# Mutating an antibody Fv against a MIP18 family-like domain

The starting design is an antibody Fv that uses both chains to sit on a loop-rich face of its target, a MIP18 family-like domain-containing protein.

Target sequence: MSELPSKEALLEALKVVKDPEIPVNVVDLGLIYRLEVKEGGEVDIDMTLTSMGCPVQDMIQADAELACVQVEGVKKVNVEFVWSPPWSPAKMSEDGKKQMRMFGFNF

Starting design: VH: QVQLVQSGAEVKKPGASVKVSCKAFGYTFTDSYMHWVRQAPGQGLEWVGWIYPGDGVTNYAQKFQGRVTMTRDTSISTAYMELSRLRSDDTAVYYCARPSEESGSPSELAYWGQGTMVTVSS VL: DIQMTQSPSSVSASVGDRVTIACRASQSIRFLLNWYQQRPGKAPQLLIYAASSLQSGVPSRFSGSGSGTDFTLTINSLQPEDFATYYCQQHLNMMLTFGGGTKLEIK

Predicted complex (target, then binder):
Amino acid sequence: MSELPSKEALLEALKVVKDPEIPVNVVDLGLIYRLEVKEGGEVDIDMTLTSMGCPVQDMIQADAELACVQVEGVKKVNVEFVWSPPWSPAKMSEDGKKQMRMFGFNF
Amino acid sequence: QVQLVQSGAEVKKPGASVKVSCKAFGYTFTDSYMHWVRQAPGQGLEWVGWIYPGDGVTNYAQKFQGRVTMTRDTSISTAYMELSRLRSDDTAVYYCARPSEESGSPSELAYWGQGTMVTVSS
Amino acid sequence: DIQMTQSPSSVSASVGDRVTIACRASQSIRFLLNWYQQRPGKAPQLLIYAASSLQSGVPSRFSGSGSGTDFTLTINSLQPEDFATYYCQQHLNMMLTFGGGTKLEIK
């Protein structure tokens, strides 16, 4: 029986990827704008970064795709960067906010 | 064309508060971070903090925690910085600044207001 | 907090000279380093972002290099309008720190 990949497992896998400006994982920062699991195990991810056009953007895309492709049931991963709407710290998870308070944020 | 226009010079006594305004023109005010940076006479630049006008989230340099409040009024595209319990070493030019929309980072300050001189003297 | 140390604090040079200005971070900031020019009586102007990228409208005689902790701004063939104060600025975690500045004076 072919099971589709779990959205929860994909989000957990993405936690190895960090934003280049704020070294907190992309999930806890709220940088994953869309995650769609299609029939046949194809996964589409729309994500952003805190800065557009950064010099390591291609490497971050590759790292996200590599992390997700290792999740059971995944056949193909497509990561696309999107820049609208602009990211805001309000999108962070509670774990993300906790880490940022250690950096001096006044959440 | 992006333009940031700040309120006029202020003279205050120690212990007072000051509120500086920064009116934004030429872009969608709620889509860009707004920073405040100060410069004491003859001294370097010192970051005070930022606000995201879209949702009002703020972050302040540790030195100013408890004394600074940044707010905005989106209906008139204006950001505010209020500094309380003023002392003589708060005498400085206070700038608002916003990031470039094209270079991408919210911390790369491409557009600056003209500056507001705040003088604190007893 | 991340401390930014600029050197030298001042430099005297002549029109046509090549000048380098150094900036050192107290910890790695990767590429998260900007350079600003401030002419007397004026607001700062962004010159360089992401350590080495020229801001639109900045003359090509300006260049930036470095990563991690050590960064350099180079001005080739100084022009009269280049006599100003230069600041580096880091933005790791969206927490900004400026260097102390380097005043470039006419010899």

Heavy-chain CDR-H1 and CDR-H2 cover target W87, S88, P89 and F105, while CDR-H3 lies against target T50 and S51. The light-chain loops gather around target E21, which takes hydrogen bonds from light-chain H91 and heavy-chain S107, and they extend to target V56 and F103.

However plausible they seem, all the structures and binding effects here are computed, not measured. Residues are numbered sequentially along each chain, not by an antibody scheme. Each variant is built from and compared with the template, meaning the best design so far.

1. What happens with heavy-chain D31I and Y33M plus light-chain R30Y and A50V? The variant is predicted to bind far more weakly. In the template, heavy-chain Y33 rests on target P89 and hydrogen-bonds to the backbone of target W87, while the other mutated residues touch the target lightly at most. Methionine has neither the ring nor the hydroxyl of tyrosine. However, the variant cannot be placed reliably on the target, so there are no new contacts to show which mutation is responsible.

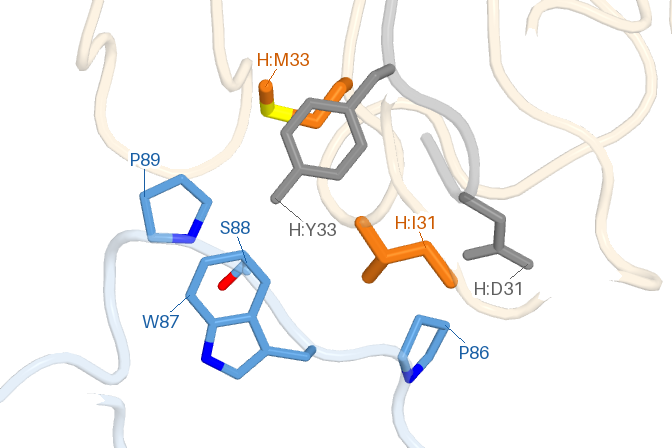
Heavy-chain Y33M and D31I are shown near target P86 to P89, with old side chains in gray, new ones in orange and target residues in blue. In every panel, a dashed line is a polar contact in that particular model; a bond that most other predictions lack is treated as absent in the text.

2. How do heavy-chain N59F and light-chain F31I fare together? The modelled interaction gets weaker. The new heavy-chain ring spreads over target F103, G104 and F105, where asparagine met only F105. Light-chain I31, however, trades target P20 and V56 for P55, and heavy-chain S107 loses its hydrogen bond to target E21. These losses may outweigh the added packing.

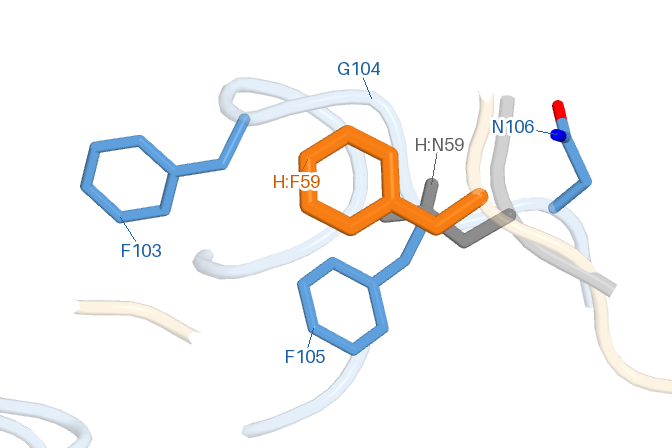
Heavy-chain N59F is shown beside target F103, G104, F105 and N106.

3. What comes of heavy-chain E101P with light-chain M95R? The modelled interface improves, and this variant becomes the template. Light-chain M95 lay against target F105, whereas arginine lies against target F103 and hydrogen-bonds to its backbone. A long side chain tipped with donors is well suited to reaching a backbone carbonyl. Heavy-chain P101 makes no lasting contact, though it could stiffen CDR-H3, so either mutation may contribute. The gain comes despite the loss of the bond between heavy-chain Y33 and target W87.

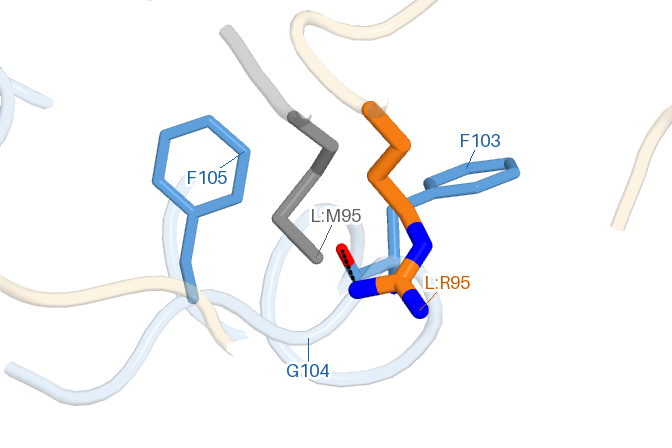
Light-chain M95R is shown beside target F103, G104 and F105.

4. What follows from heavy-chain D55E, V57I and G104P with light-chain N93F? This variant outperforms the template in silico and replaces it. Light-chain F93 keeps the backbone hydrogen bond to target E21 and extends its packing from target F103 to P23 and M100. Heavy-chain I57 adds target A90 to P89 and F107. Heavy-chain E55 bonds to target S88 instead of the A90 backbone, and heavy-chain P104 only grazes target M52. Fuller coverage of nonpolar surface is a likely reason, though no mutation is isolated here.

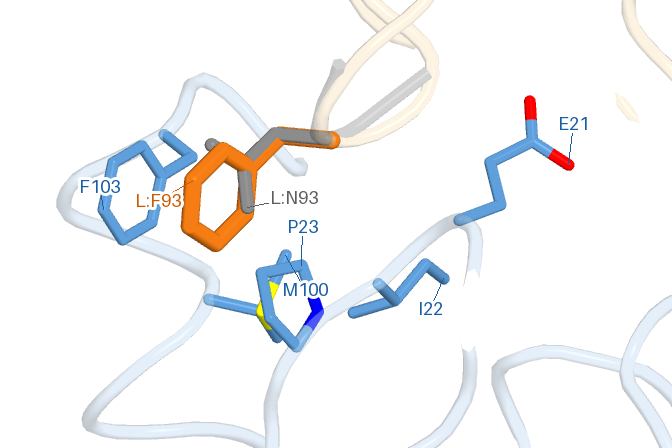
Light-chain N93F is shown among target E21, I22, P23, M100 and F103.

5. How does heavy-chain Y52L combine with light-chain F31I, L92I and F93M? Predicted binding weakens. Light-chain M93 keeps the contacts of phenylalanine and adds target I22, but the other sites give ground. Heavy-chain L52 only brushes target S88, light-chain I92 loosens from target P23, and light-chain I31 holds target V56 without P20 or P55. Thinner packing across these sites probably accounts for the decline.

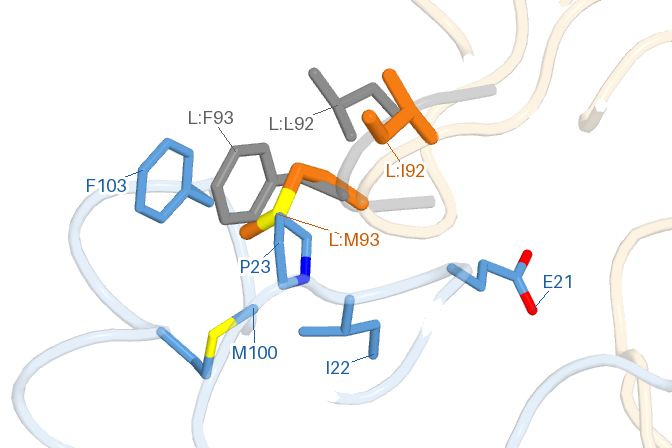
Light-chain F93M and L92I are shown with target E21, I22, P23, M100 and F103.

6. What is the effect of heavy-chain N59Y and light-chain F31W? The modelled interface deteriorates sharply. In the template, heavy-chain N59 hydrogen-bonds to the backbone of target F103 and sits against G104, and tyrosine gives up both for target F105. Light-chain W31, although larger than phenylalanine, loses target P55. Heavy-chain I57 also leaves target F107, which suggests that the extra bulk disturbs the fit nearby.

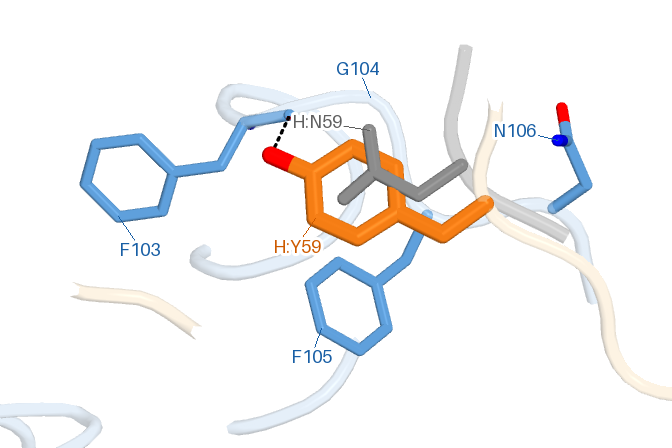
Heavy-chain N59Y is shown next to target F103 through N106.

7. What about heavy-chain E55D and P106S with light-chain L32K and M94I? The variant underperforms by a wide margin in silico. Light-chain K32 forms a salt bridge with target E21, but that glutamate loses its hydrogen bonds from heavy-chain S107 and light-chain H91, along with packing from heavy-chain position 106 and light-chain position 94. The shorter heavy-chain D55 also drops the bond to target S88. A new charge pair seems a poor exchange for the existing network.

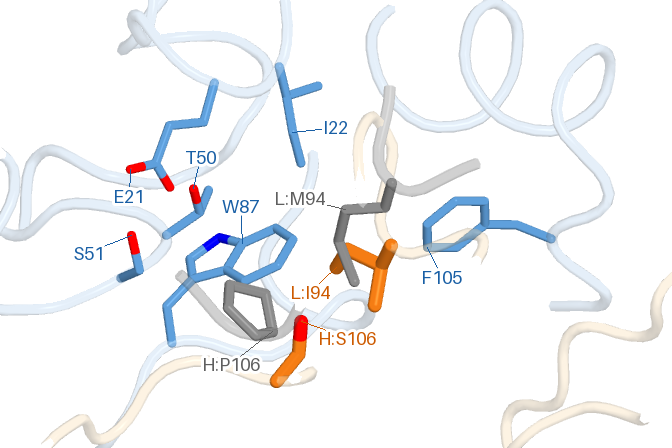
Light-chain M94I and heavy-chain P106S are shown with target E21, I22, T50, W87 and F105.

8. Where do heavy-chain Y52L, S105T and S107R plus light-chain F31R lead? Predicted binding is about unchanged, and the template stays. Heavy-chain R107 replaces the serine's hydrogen bond to target E21 with a salt bridge and packing. Meanwhile, light-chain R31 largely leaves the nonpolar patch of target P20, P55 and V56, and heavy-chain L52 loosens from target S88. Heavy-chain T105 stays as peripheral as the serine it replaces. Gains and losses may be cancelling.

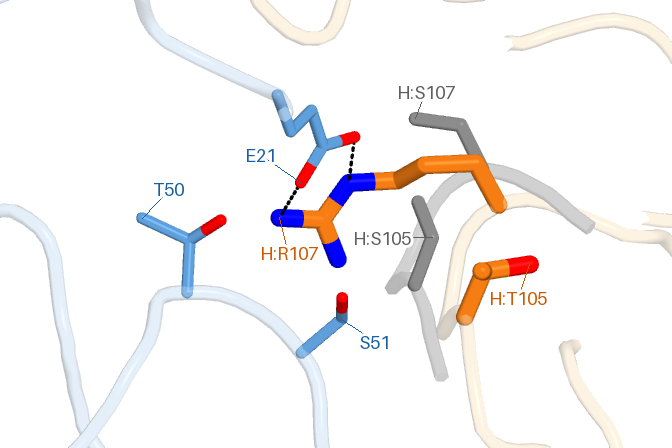
Heavy-chain S105T and S107R are shown near target E21, T50 and S51.

9. What do light-chain L32G and F93I do? They make the modelled interaction weaker. Glycine has no side chain to take over the leucine's contact with target P20 and E21. Isoleucine keeps target P23 and F103 but loses M100 and the backbone bond to E21. Heavy-chain S107 releases target E21 too, so a looser enclosure of this residue may be part of the cost.

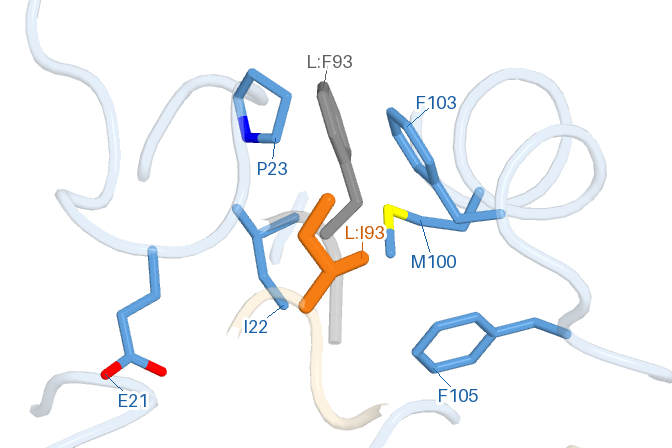
Light-chain F93I is shown among target E21, P23, M100, F103 and F105.

10. How does the template respond to heavy-chain I57M and P106Y with light-chain A50Y and M94V? Binding is predicted to be much weaker. Heavy-chain Y106 gains a hydrogen bond to target T50, and light-chain V94 keeps the methionine's partners. Against that, heavy-chain M57 swaps target A90 for F105, light-chain Y50 loses the alanine's contact with target P55, and unmutated residues lose packing on target P20, P23 and P89. The tyrosines may crowd the interface, but the contacts do not fully explain so large a drop.

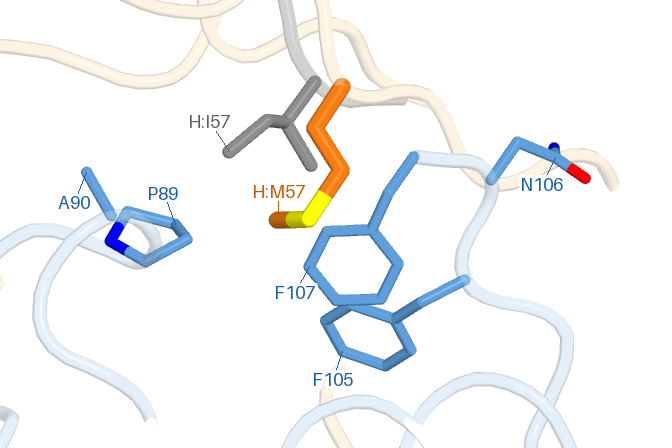
Heavy-chain I57M is shown with target P89, A90, F105 and F107.

11. What does light-chain F93L do on its own? It underperforms in silico. Leucine preserves the backbone bond to target E21 and touches target I22, P23 and F103, but it no longer reaches M100. Elsewhere, heavy-chain N59 loses its bond to target F103. Because this mutation comes alone, it suggests that being hydrophobic is not enough here, and that the reach or flat shape of the ring matters.

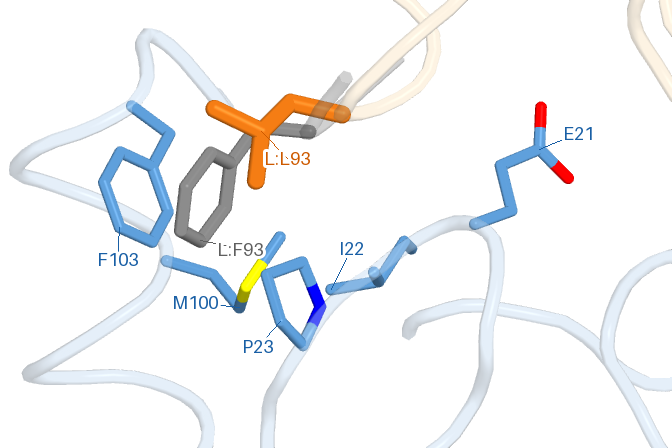
Light-chain F93L is shown beside target E21, I22, P23, M100 and F103.

12. What results from light-chain F31V and F93N? The modelled interface deteriorates. The short valine makes no persistent contact where phenylalanine covered target P20, P55 and V56. Asparagine, the starting residue at its position, retains target F103 and the backbone bond to E21 but gives up P23 and M100. Both mutations uncover nonpolar target surface, and either could be responsible.

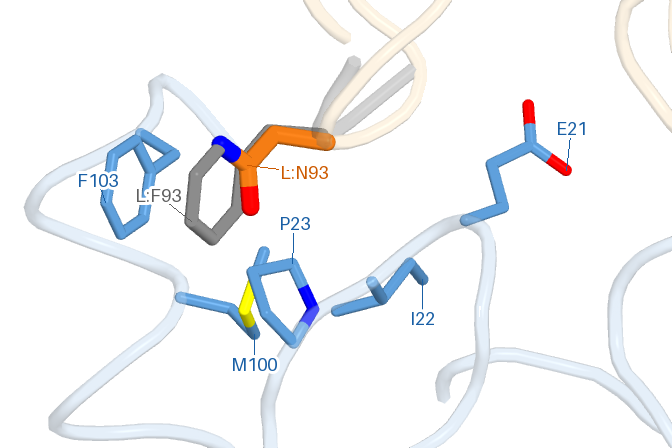
Light-chain F93N is shown with target E21, I22, P23, M100 and F103.

13. How do heavy-chain T58R, N59V and S105P perform with light-chain F31M? The variant is predicted to bind more weakly. Heavy-chain R58 loses the threonine's hydrogen bonds to target N106, and heavy-chain V59 has no side-chain donor for the backbone of target F103. Heavy-chain P105 settles against target S51, while light-chain M31 keeps target V56 but exchanges P20 and P55 for M52. Losing the polar attachments of CDR-H2 is one plausible cause.

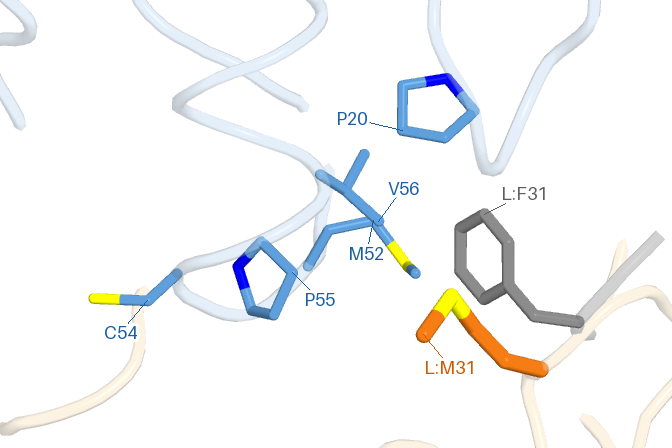
Light-chain F31M is shown among target P20, M52, C54, P55 and V56.

14. What happens with heavy-chain P53I alone? The modelled interaction gets stronger, and the variant becomes the template. Neither proline nor isoleucine stays in contact with the target, so the effect appears indirect. Heavy-chain S105 gains a hydrogen bond to the backbone of target M52, while heavy-chain E55 loses its bond to target S88. Replacing proline may let the loops settle differently, though the contacts do not establish how.

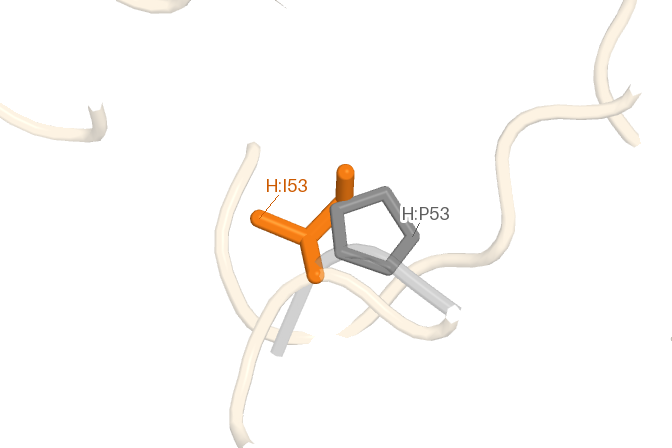
Heavy-chain P53I is shown with no target residue close enough to be drawn.

15. What comes of pairing heavy-chain S105G with light-chain L32K? Predicted binding falls steeply. In the template, the serine touches target S51 and bonds to the backbone of M52, and the leucine lies against target E21. No dependable bound arrangement emerges for the variant, so its contacts are unknown. Glycine may loosen CDR-H3, and lysine may unsettle the surroundings of target E21, as it perhaps does in variant 7.

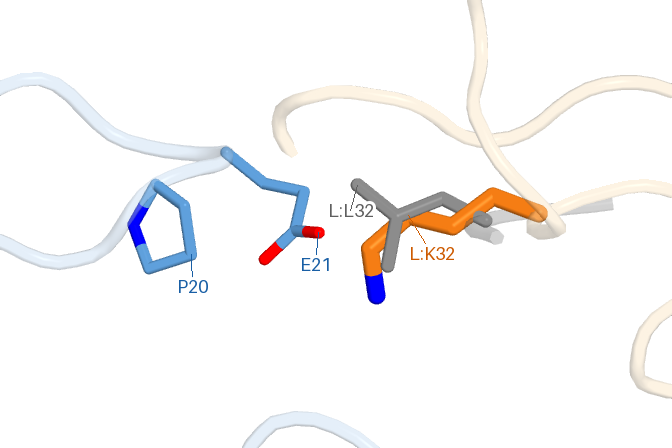
Light-chain L32K is shown beside target P20 and E21.

16. What about heavy-chain Y33E, P104F and P106Q with light-chain R95H? The modelled interaction gets weaker. Heavy-chain F104 adds a backbone hydrogen bond with target M52 and reaches W83, while heavy-chain Q106 shifts from target S51 to T50. However, heavy-chain E33 leaves target P89, and the shorter light-chain H95 loses the bond to the backbone of target F103. Heavy-chain N59 and S105 lose their hydrogen bonds as well. The new contacts apparently cannot make up for these losses.

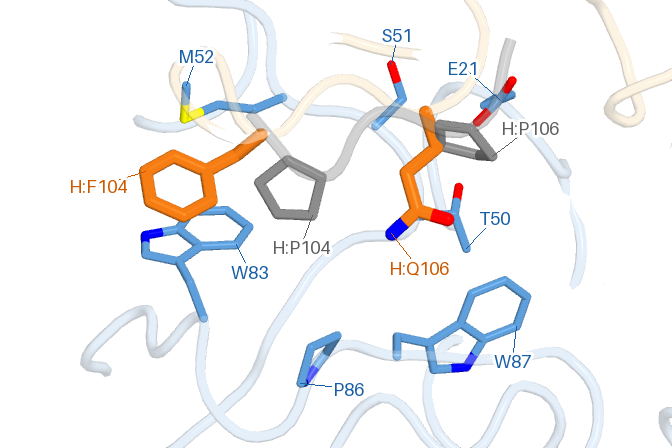
Heavy-chain P104F and P106Q are shown with target residues including T50, S51, M52 and W83.

17. How does heavy-chain I57T fare by itself? It is predicted to bind far more weakly. Isoleucine fits against target P89, A90 and F107, whereas the smaller, polar threonine only skims P89. Nearby, heavy-chain N59 loses its hold on target F103 and G104. Hydrogen bonds to target W87 and S88 return without rescuing the variant, which suggests that nonpolar packing here supports the surrounding loop.

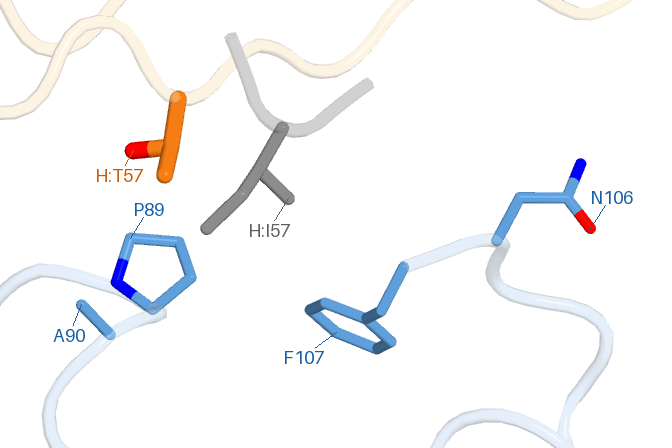
Heavy-chain I57T is shown near target P89, A90, N106 and F107.

18. What is the effect of heavy-chain P104N? The variant performs about as well in silico as the template, which is kept. Proline touches target M52, whereas asparagine touches target P86, and light-chain R30 picks up target P20. This heavy-chain position seems able to trade one modest contact for another.

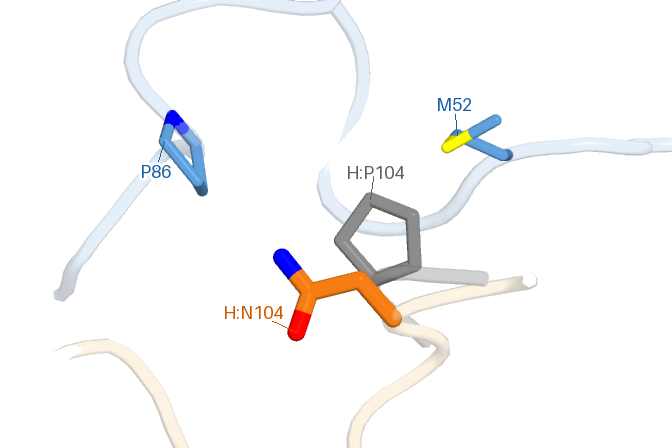
Heavy-chain P104N is shown with target M52 and P86.

The best design overall is variant 14, which is predicted to bind far more tightly than the starting design and has a confidently modelled interface. It carries heavy-chain P53I, D55E, V57I, E101P and G104P, with light-chain N93F and M95R.

Final design: VH: QVQLVQSGAEVKKPGASVKVSCKAFGYTFTDSYMHWVRQAPGQGLEWVGWIYIGEGITNYAQKFQGRVTMTRDTSISTAYMELSRLRSDDTAVYYCARPSPESPSPSELAYWGQGTMVTVSS VL: DIQMTQSPSSVSASVGDRVTIACRASQSIRFLLNWYQQRPGKAPQLLIYAASSLQSGVPSRFSGSGSGTDFTLTINSLQPEDFATYYCQQHLFMRLTFGGGTKLEIK

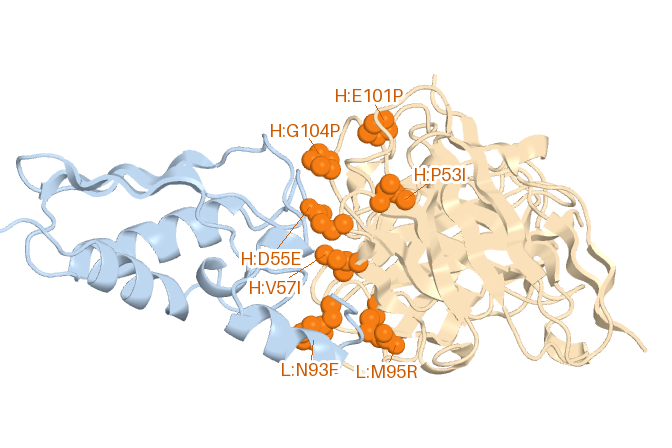
The whole final complex is shown with the target in pale blue, the binder in pale orange and the side chains that differ from the start as orange spheres.

Against this target, the predictions favor well-fitted hydrophobic side chains on the nonpolar patches. Single mutations give the clearest support to heavy-chain I57, against target P89, A90 and F107, and light-chain F93, against target P23, M100 and F103. Isoleucine is also preferred to proline at heavy-chain position 53, apparently for indirect reasons. Light-chain F31 seems well matched to target P20, C54, P55 and V56, as do heavy-chain Y33 and Y52 around target P89, although these are only ever changed alongside other residues.

The predictions also favor keeping the polar network intact. Target E21 takes hydrogen bonds from heavy-chain S107, light-chain H91 and the backbone of light-chain F93, with nonpolar light-chain L32 and M94 alongside. The backbone of target F103 is met by donors at heavy-chain N59 and light-chain R95, while heavy-chain T58 holds target N106 and heavy-chain S105 holds the backbone of target M52.

Heavy-chain position 104 has room for variation, and arginine may be tolerated at heavy-chain position 107. The predictions argue against a small polar residue at heavy-chain position 57 and against removing the ring at light-chain position 93. With less certainty, they disfavor lysine at light-chain position 32, aromatic residues at heavy-chain position 59, and added bulk or charge that displaces the existing hydrogen bonds to target E21 and F103.